# Reading the interface between a minibinder and a PaaI family thioesterase

## The covered surface

The binder covered a broad surface of a PaaI family thioesterase from Novosphingobium, taking in a largely hydrophobic helix face, the loops around it and the edge of an N-terminal strand. All structures and outcomes described here came from computation, and none was measured.

The target sequence: MILRCEGERSARVRLLDVERRHSNLHGNIHGGVTLAFIDVAMFATTFSVLGPEIYGAVTLDLHNQFIGAGLIGKPLDVVCEVMRETGRMVFLRGTVEQDDNLVSSFLGTLRKPSAR

The starting 90-residue binder: SLSREERYRAVLSEFYNIPDEELDRFLKAVREKAEEEGVELIEIESREDALEYYLFQEFMRRRMRLYRPFFFEEEEEEDLLSNLVLIEKR

The two are predicted to dock like this:
């Protein structure tokens, strides 16, 4: 997995390969695998933008729209942006891509760890 | 409530006592993996830089555990060197 910052508030997270055991009945990436990767990528992006203070953050919601098929044996990219940070929340948006193919689009919310 | 800096220091203090040998072994593994993949890593010049990367890796590993069947072999033991995330230089 590779993380690259692409702006002050955005990153690209690349999963280098999705194994065939993670395919659906059509031979494409299982939707649950894509959702798991999006969740992990939201945390990677938020850490890269905001730093280690978000250690212990949790996902409050993830809304994803599947658009195209994700293919096994190719890199899978999440392009993610921190839309806004508040005292307790981080709001994110992004896409899941393979080359020029749009696999999905998403919105997400992380809750920062509570202050004592 | 704690300030952002106080929260940062509280988190970092949990990892401050990691042996230098363990940090060195971690960084060696990350650099070797980056060379294999043709990735230019971010600069890691200080012990604090190394601890931040180590903390990032632990944070990522904790998230990946929620989805263990997708990121790990079913009976794979996690260690310092499993599922490394390469932070590429911009």
């Amino acid at each position: 997995m590779i993380l690259r910052c692409e702006g002050e508030r955005s990153a690209r997270v690349r999963l280098l390969d999705v194994e065939r055991r993670h395919s659906n009945l059509h031979g494409n990436i299982h939707g649950g695998v894509t959702l798991a990767f999006i969740d992990v990528a939201m945390f990677a992006t938020t850490f890269s933008v905001l730093g280690p203070e978000i250690y212990g953050a949790v996902t409050l919601d993830l809304h994803n729209q599947f658009i195209g098929a994700g293919l096994i044996g190719k890199p899978l990219d999440v392009v993610c942006e921190v839309m806004r940070e508040t005292g307790r929340m981080v709001f994110l948006r992004g896409t899941v891509e393979q080359d020029d193919n749009l696999v999905s689009s998403f919105l997400g919310t992380l809750r920062k760890p509570s202050a004592r | 409530s704690l300030s952002r800096e106080e929260r940062y220091r509280a988190v970092l203090s949990e990892f401050y006592n990691i042996p230098d040998e363990e940090l060195d072994r971690f960084l060696k593994a990350v650099r070797e993996k980056a060379e294999e993949e043709g990735v230019e890593l971010i600069e890691i010049e200080s012990r604090e830089d190394a601890l931040e990367y180590y903390l990032f890796q632990e944070f990522m590993r904790r998230r990946m555990r929620l989805y263990r069947p997708f990121f790990f072999e079913e009976e794979e033991e996690e260690d310092l060197l499993s599922n490394l995330v390469l932070i590429e230089k911009r």

The binder's third helix lay along the target helix bearing V40, F43, A44 and F47, while its first helix met the target loop around P52. A long binder loop passed target H22, V33 and A36, and the tail paired with target M1 to L3.

Every substitution was made in the binder. Each mutant was compared with the reference, the best design up to that point, and its substitutions were kept only if it became the new reference.

## The third helix and the long loop

With M60->V and F71->Y, the binder was predicted to bind about as tightly as the starting design. In the third helix, the shorter valine kept target A44 but no longer reached V40. In the loop, tyrosine held on to target V40 while giving up M1 and A36. Binder R63 picked up contacts with target D39, V40 and T59, which may have offset these losses.

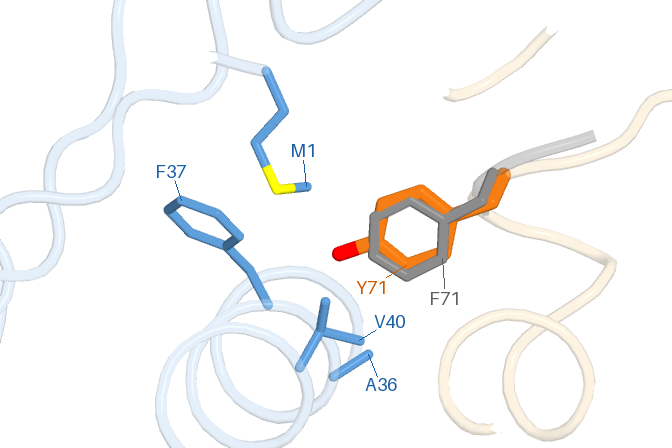
F71->Y beside target M1, A36, F37 and V40, with the old side chain gray, the new one orange and target residues blue. Here and below, any dashes link polar atoms that lie close in one sampled model; the text follows the consensus of the predictions, so the two can differ.

R63->Q left predicted binding essentially unchanged. The arginine, in the third helix, had formed a salt bridge with target D39 and rested against F43. Neutral glutamine kept only the F43 contact, suggesting that the charge pair contributed little overall.

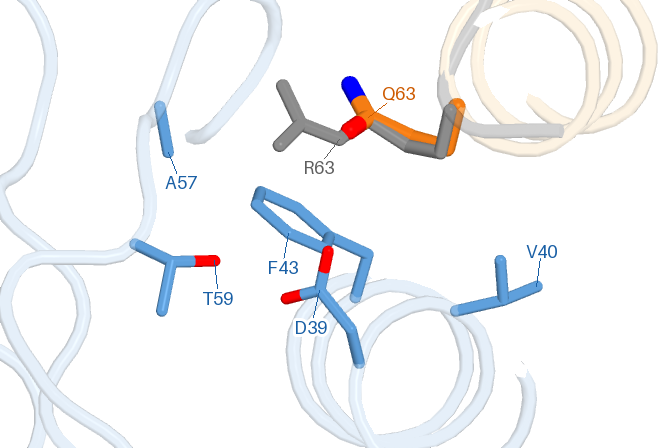
R63->Q with target D39, V40, F43, A57 and T59.

A mutant combining V39->A and F70->L was predicted to bind much like the reference. Alanine at binder loop position 39 hardly reached target I2, which valine had contacted. Leucine at 70 retained target H22 and V33 but not G32 or A36. Both sites apparently had room for a smaller hydrophobic residue.

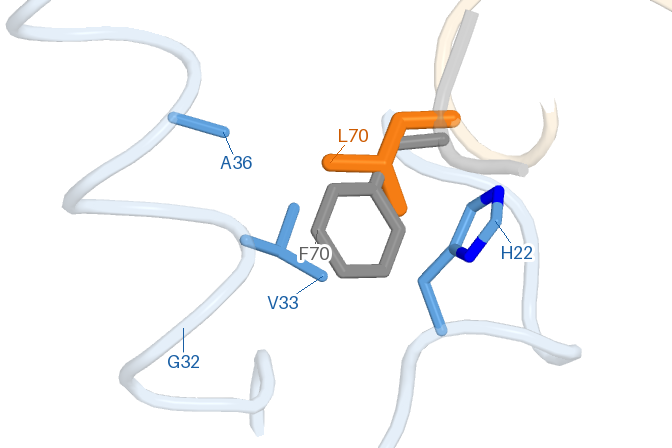
F70->L with target H22, G32, V33 and A36.

## The P52 loop and the neighboring helix face

The Y8->N mutant was predicted to bind more tightly and became the reference. In the first helix, tyrosine had simply leaned on target P52. Asparagine fitted against target G51, P52 and E53 and hydrogen-bonded to the backbone of L50 and E53, while binder R7 and V11 also came into contact with E53. A loop exposes backbone groups that a short amide can satisfy, although removing the bulky ring may itself have let the helix settle better.

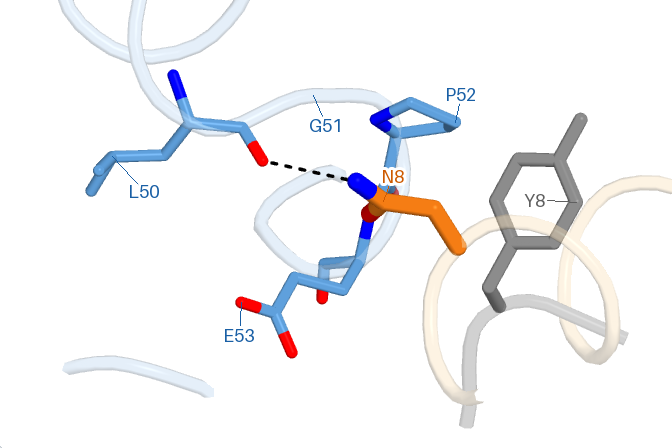
Y8->N with target L50, G51, P52 and E53.

Pairing M60->V with F71->V made no clear difference to predicted binding. Valine 60 again touched only target A44. Binder F71 had covered target M1, A36, F37 and V40, whereas its replacement lay against V33, with backbone hydrogen bonds to target R21 and H22. The loop seemed able to find another seat for a hydrophobic side chain.

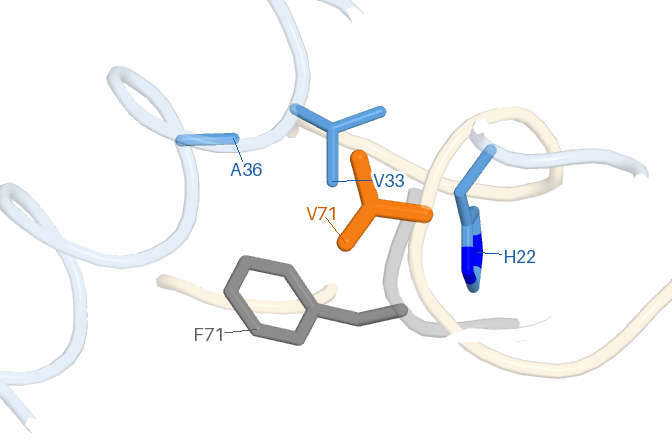
F71->V with target H22, V33 and A36, the old binder laid onto the new pose.

F56->D together with Y67->R gave a mutant predicted to bind far more weakly. From the third helix, F56 had bridged target L3, A44 and F47, but aspartate touched only F47. Loop residue Y67 had lain on target A36, D39 and V40 and hydrogen-bonded to D39, but arginine kept only A36. Putting charges against nonpolar surface was probably costly, since they must shed water, though the pair did not reveal each substitution's share.

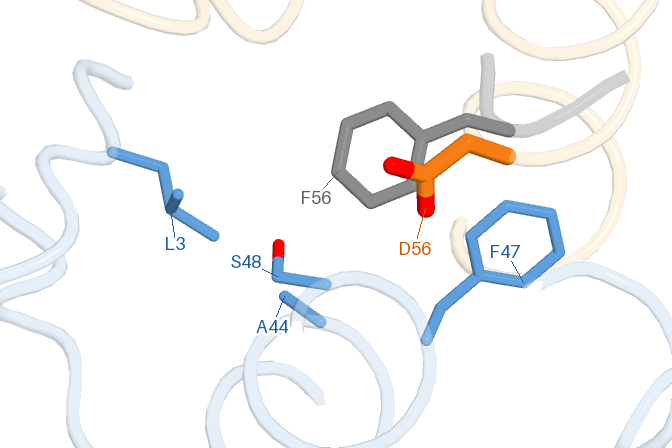
F56->D with target L3, A44, F47 and S48.

The mutant carrying L55->M and Y67->F was predicted to bind on a par with the reference. In the third helix, leucine had only grazed target F47, and methionine instead met P52. Phenylalanine 67 preserved the packing on target A36, D39 and V40 without the hydrogen bond, implying that the ring mattered more than the hydroxyl.

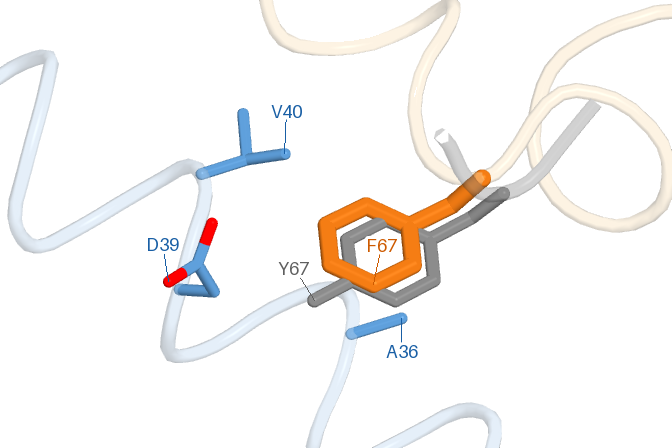
Y67->F with target A36, D39 and V40.

## The charged rim and the hydrophobic center

Predicted binding held steady with L12->I and E73->R. Isoleucine in the first helix contacted target P52 just as leucine had. In the long loop, arginine turned a like-charge approach to target E19 into a salt bridge. That looked attractive, but water competes well for exposed charges, which may explain why no benefit appeared.

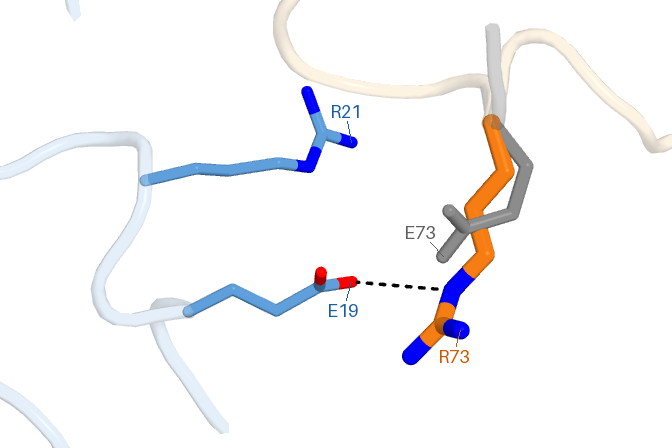
E73->R with target E19 and R21.

F56->R was predicted to bind far more weakly. The mutant could not be placed reliably on the target, so its new contacts were unknown. The phenylalanine had sat among target L3, A44 and F47, and this lone substitution suggested that their nonpolar pocket was central to the interface and ill suited to a charge.

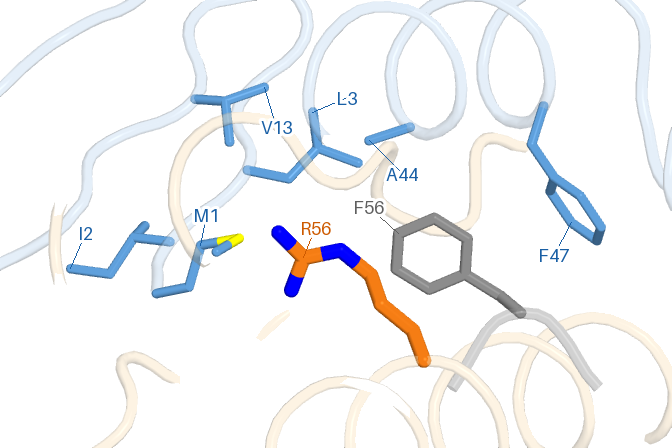
F56->R laid onto the earlier design's pose, with target M1, I2, L3, V13, A44 and F47.

With N8->F and F71->D, the binder was predicted to bind much more weakly. Phenylalanine 8 lost the hydrogen bonds to the target backbone and touched only P52, as the original tyrosine had. Aspartate 71 left the patch formed by target M1, A36, F37 and V40, making only backbone hydrogen bonds to R21 and H22. Either substitution, or both, could have caused the drop.

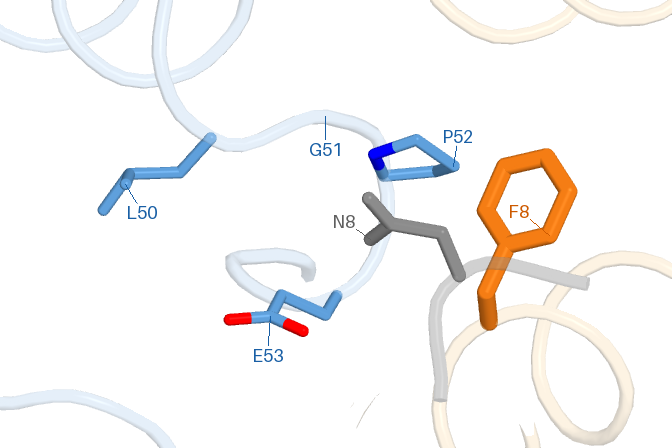
N8->F with target L50, G51, P52 and E53.

On its own, F71->S was predicted to bind more weakly. Serine gave up the same hydrophobic patch and made just a backbone hydrogen bond to target H22. Tyrosine and valine, each tolerated alongside M60->V, had retained some packing here, whereas serine and aspartate had not. Position 71 therefore seemed to need nonpolar surface, though not necessarily a ring.

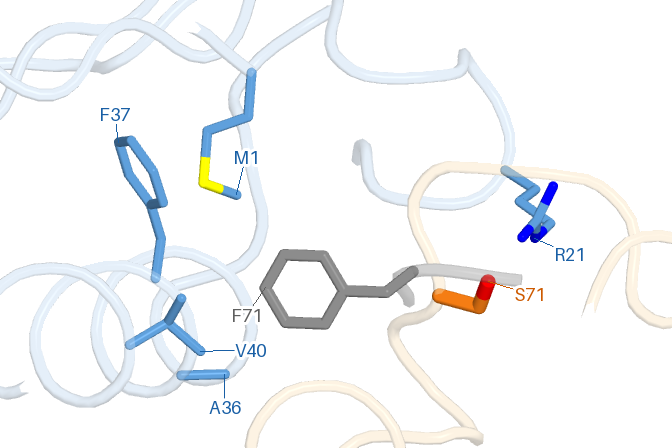
F71->S with target M1, R21, A36, F37 and V40.

For E73->S, the prediction was about the same binding as the reference. Serine removed the negative charge near target E19 and only brushed R21. As with arginine at this position, relieving the apparent repulsion brought no gain, so it was probably mild.

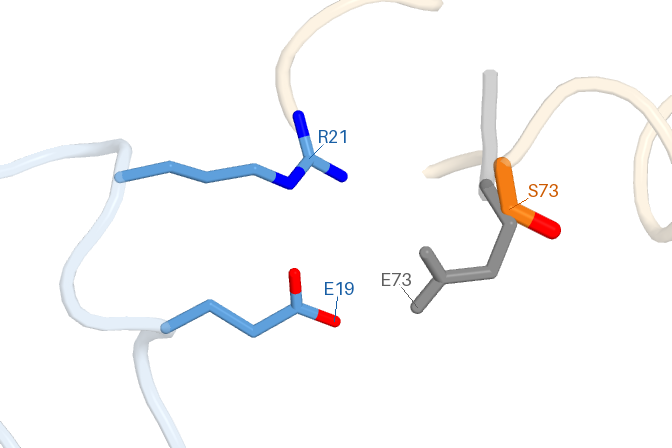
E73->S with target E19 and R21.

V39->I with R63->K was predicted to bind neither more tightly nor more weakly. Isoleucine maintained the contact with target I2. Lysine kept target F43 and a hydrogen bond to the A57 backbone, but lost arginine's salt bridge to D39, packing on V40 and hydrogen bond to T59. As with glutamine, the F43 contact survived and the salt bridge appeared dispensable.

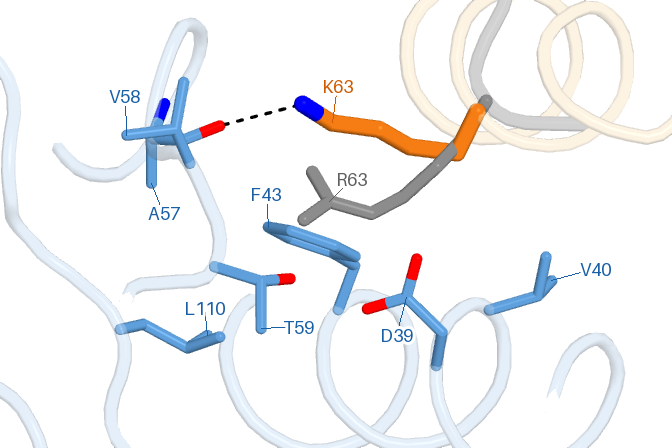
R63->K with target D39, V40, F43, A57 and T59.

The F59->L mutant was predicted to bind comparably to the reference. In the third helix, phenylalanine had contacted target F43 and Y55, and leucine reached F47 as well. An aliphatic side chain could apparently stand in for the ring within this aromatic cluster, although the added contact brought no advantage.

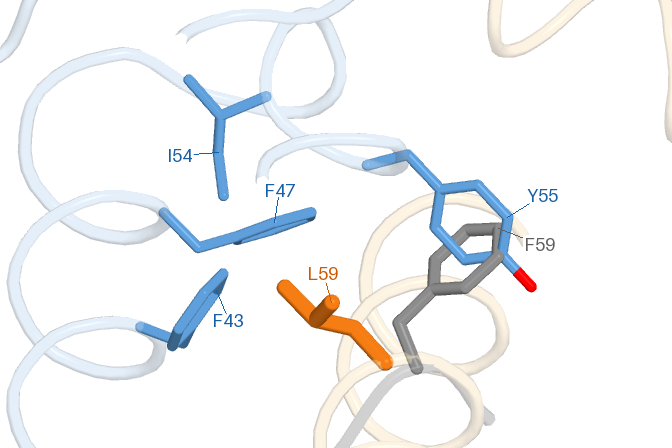
F59->L with target F43, F47, I54 and Y55.

## The strand edge and the interface flanks

Changing the tail by L86->N gave a binder predicted to bind more weakly. The backbone hydrogen bonds to target M1 and L3 persisted, but asparagine lost leucine's packing on I2, and binder F56 lost touch with target L3. A hydrophobic side chain may have helped to shield and position this strand pairing in a way that a polar amide could not.

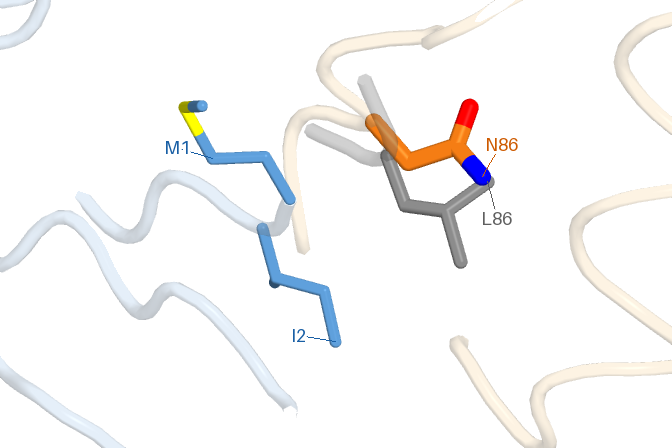
L86->N with target M1 and I2.

E73->Y produced no appreciable shift in predicted binding. Tyrosine lay against target R21 in place of glutamate's approach to E19. With basic, small polar and aromatic replacements all tolerated, this rim position appeared to have little preference.

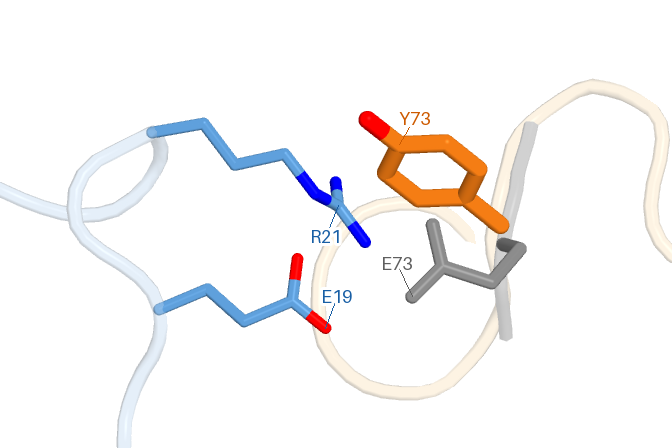
E73->Y with target E19 and R21.

The N8->R mutant was predicted to bind about as well as the reference. Arginine contacted only target P52 and lost asparagine's hydrogen bonds, while binder R4 gained one to the backbone of target L50. That may have compensated, but asparagine's own bonds were evidently not essential. Taken with tyrosine and phenylalanine, this suggested that the site preferred polar side chains to aromatic rings.

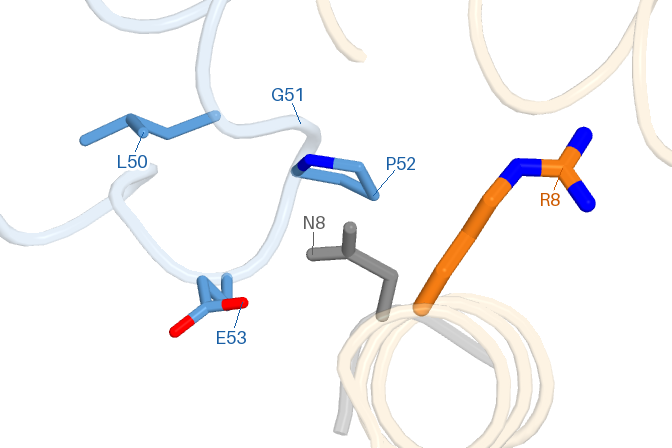
N8->R with target L50, G51, P52 and E53.

E37->L and F70->V together left predicted binding level. In the second helix, leucine touched target L16 as glutamate had. Valine 70 kept target V33 and A36 and exchanged packing on H22 for a backbone hydrogen bond, again suggesting that a ring was optional there. Binder L86 also lost target I2 with no net penalty, so that contact alone was unlikely to explain the L86->N result.

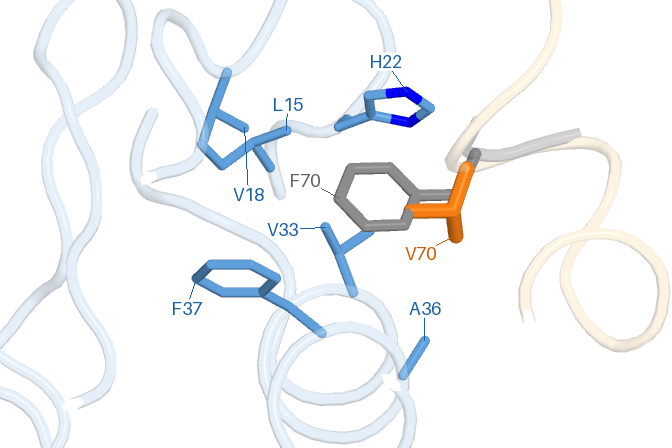
F70->V with target L15, V18, H22, V33, A36 and F37.

The combination of E58->L and F59->M was predicted to bind more tightly and became the reference. In the third helix, E58 had made no consistent target contact, and leucine only skimmed target Y55. Methionine 59 kept target F43 and Y55 and added F47 and I54, while binder E14 gained a salt bridge to target R116. Flexible methionine may have fitted the cluster better than phenylalanine or leucine, and leucine 58 may have favored the helix. Neither was tried alone, so the gain belonged to the pair.

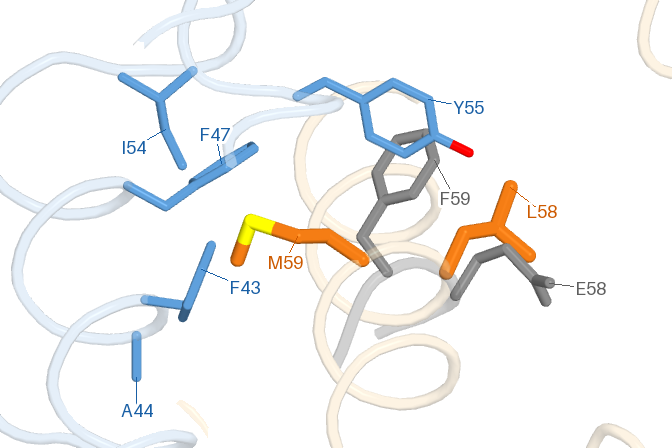
F59->M and E58->L with target F43, A44, F47, I54 and Y55.

## The interface as a whole

The best design carried Y8->N, E58->L and F59->M. It was predicted to bind far more tightly than the starting binder, and its interface was modelled with confidence.

Its sequence: SLSREERNRAVLSEFYNIPDEELDRFLKAVREKAEEEGVELIEIESREDALEYYLFQLMMRRRMRLYRPFFFEEEEEEDLLSNLVLIEKR

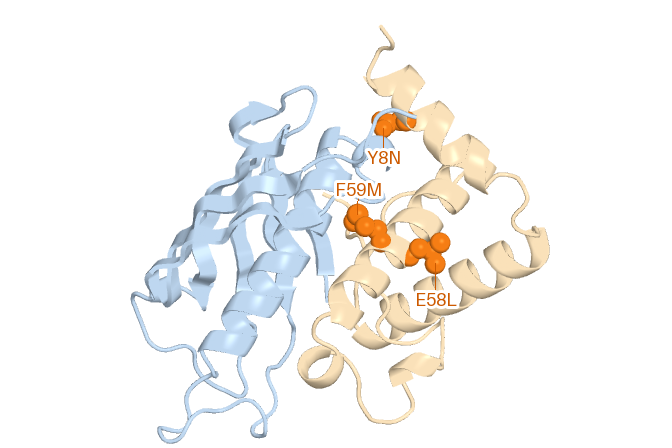
The final complex, with the target pale blue, the binder pale orange and the side chains that differ from the start as orange spheres.

The predictions favored a hydrophobic center, with phenylalanine at binder position 56 against target L3, A44 and F47. Beside it, they favored methionine at 59, paired with leucine at 58, against the cluster of target F43, F47, I54 and Y55. In the long loop, they preferred a side chain with nonpolar bulk at 71 and accepted either tyrosine or phenylalanine at 67, over target A36 and V40.

At the edges, they favored a polar residue at binder position 8, with asparagine or arginine serving against the target's P52 loop, and leucine at 86, where the tail paired with the target strand. Positions 39 and 70 accepted other hydrophobic residues, and neither 63 nor 73 needed a salt bridge. The choices to avoid, by these predictions, were a charge at 56, a small polar or acidic residue at 71, an aromatic ring at 8 and a polar replacement such as asparagine at 86.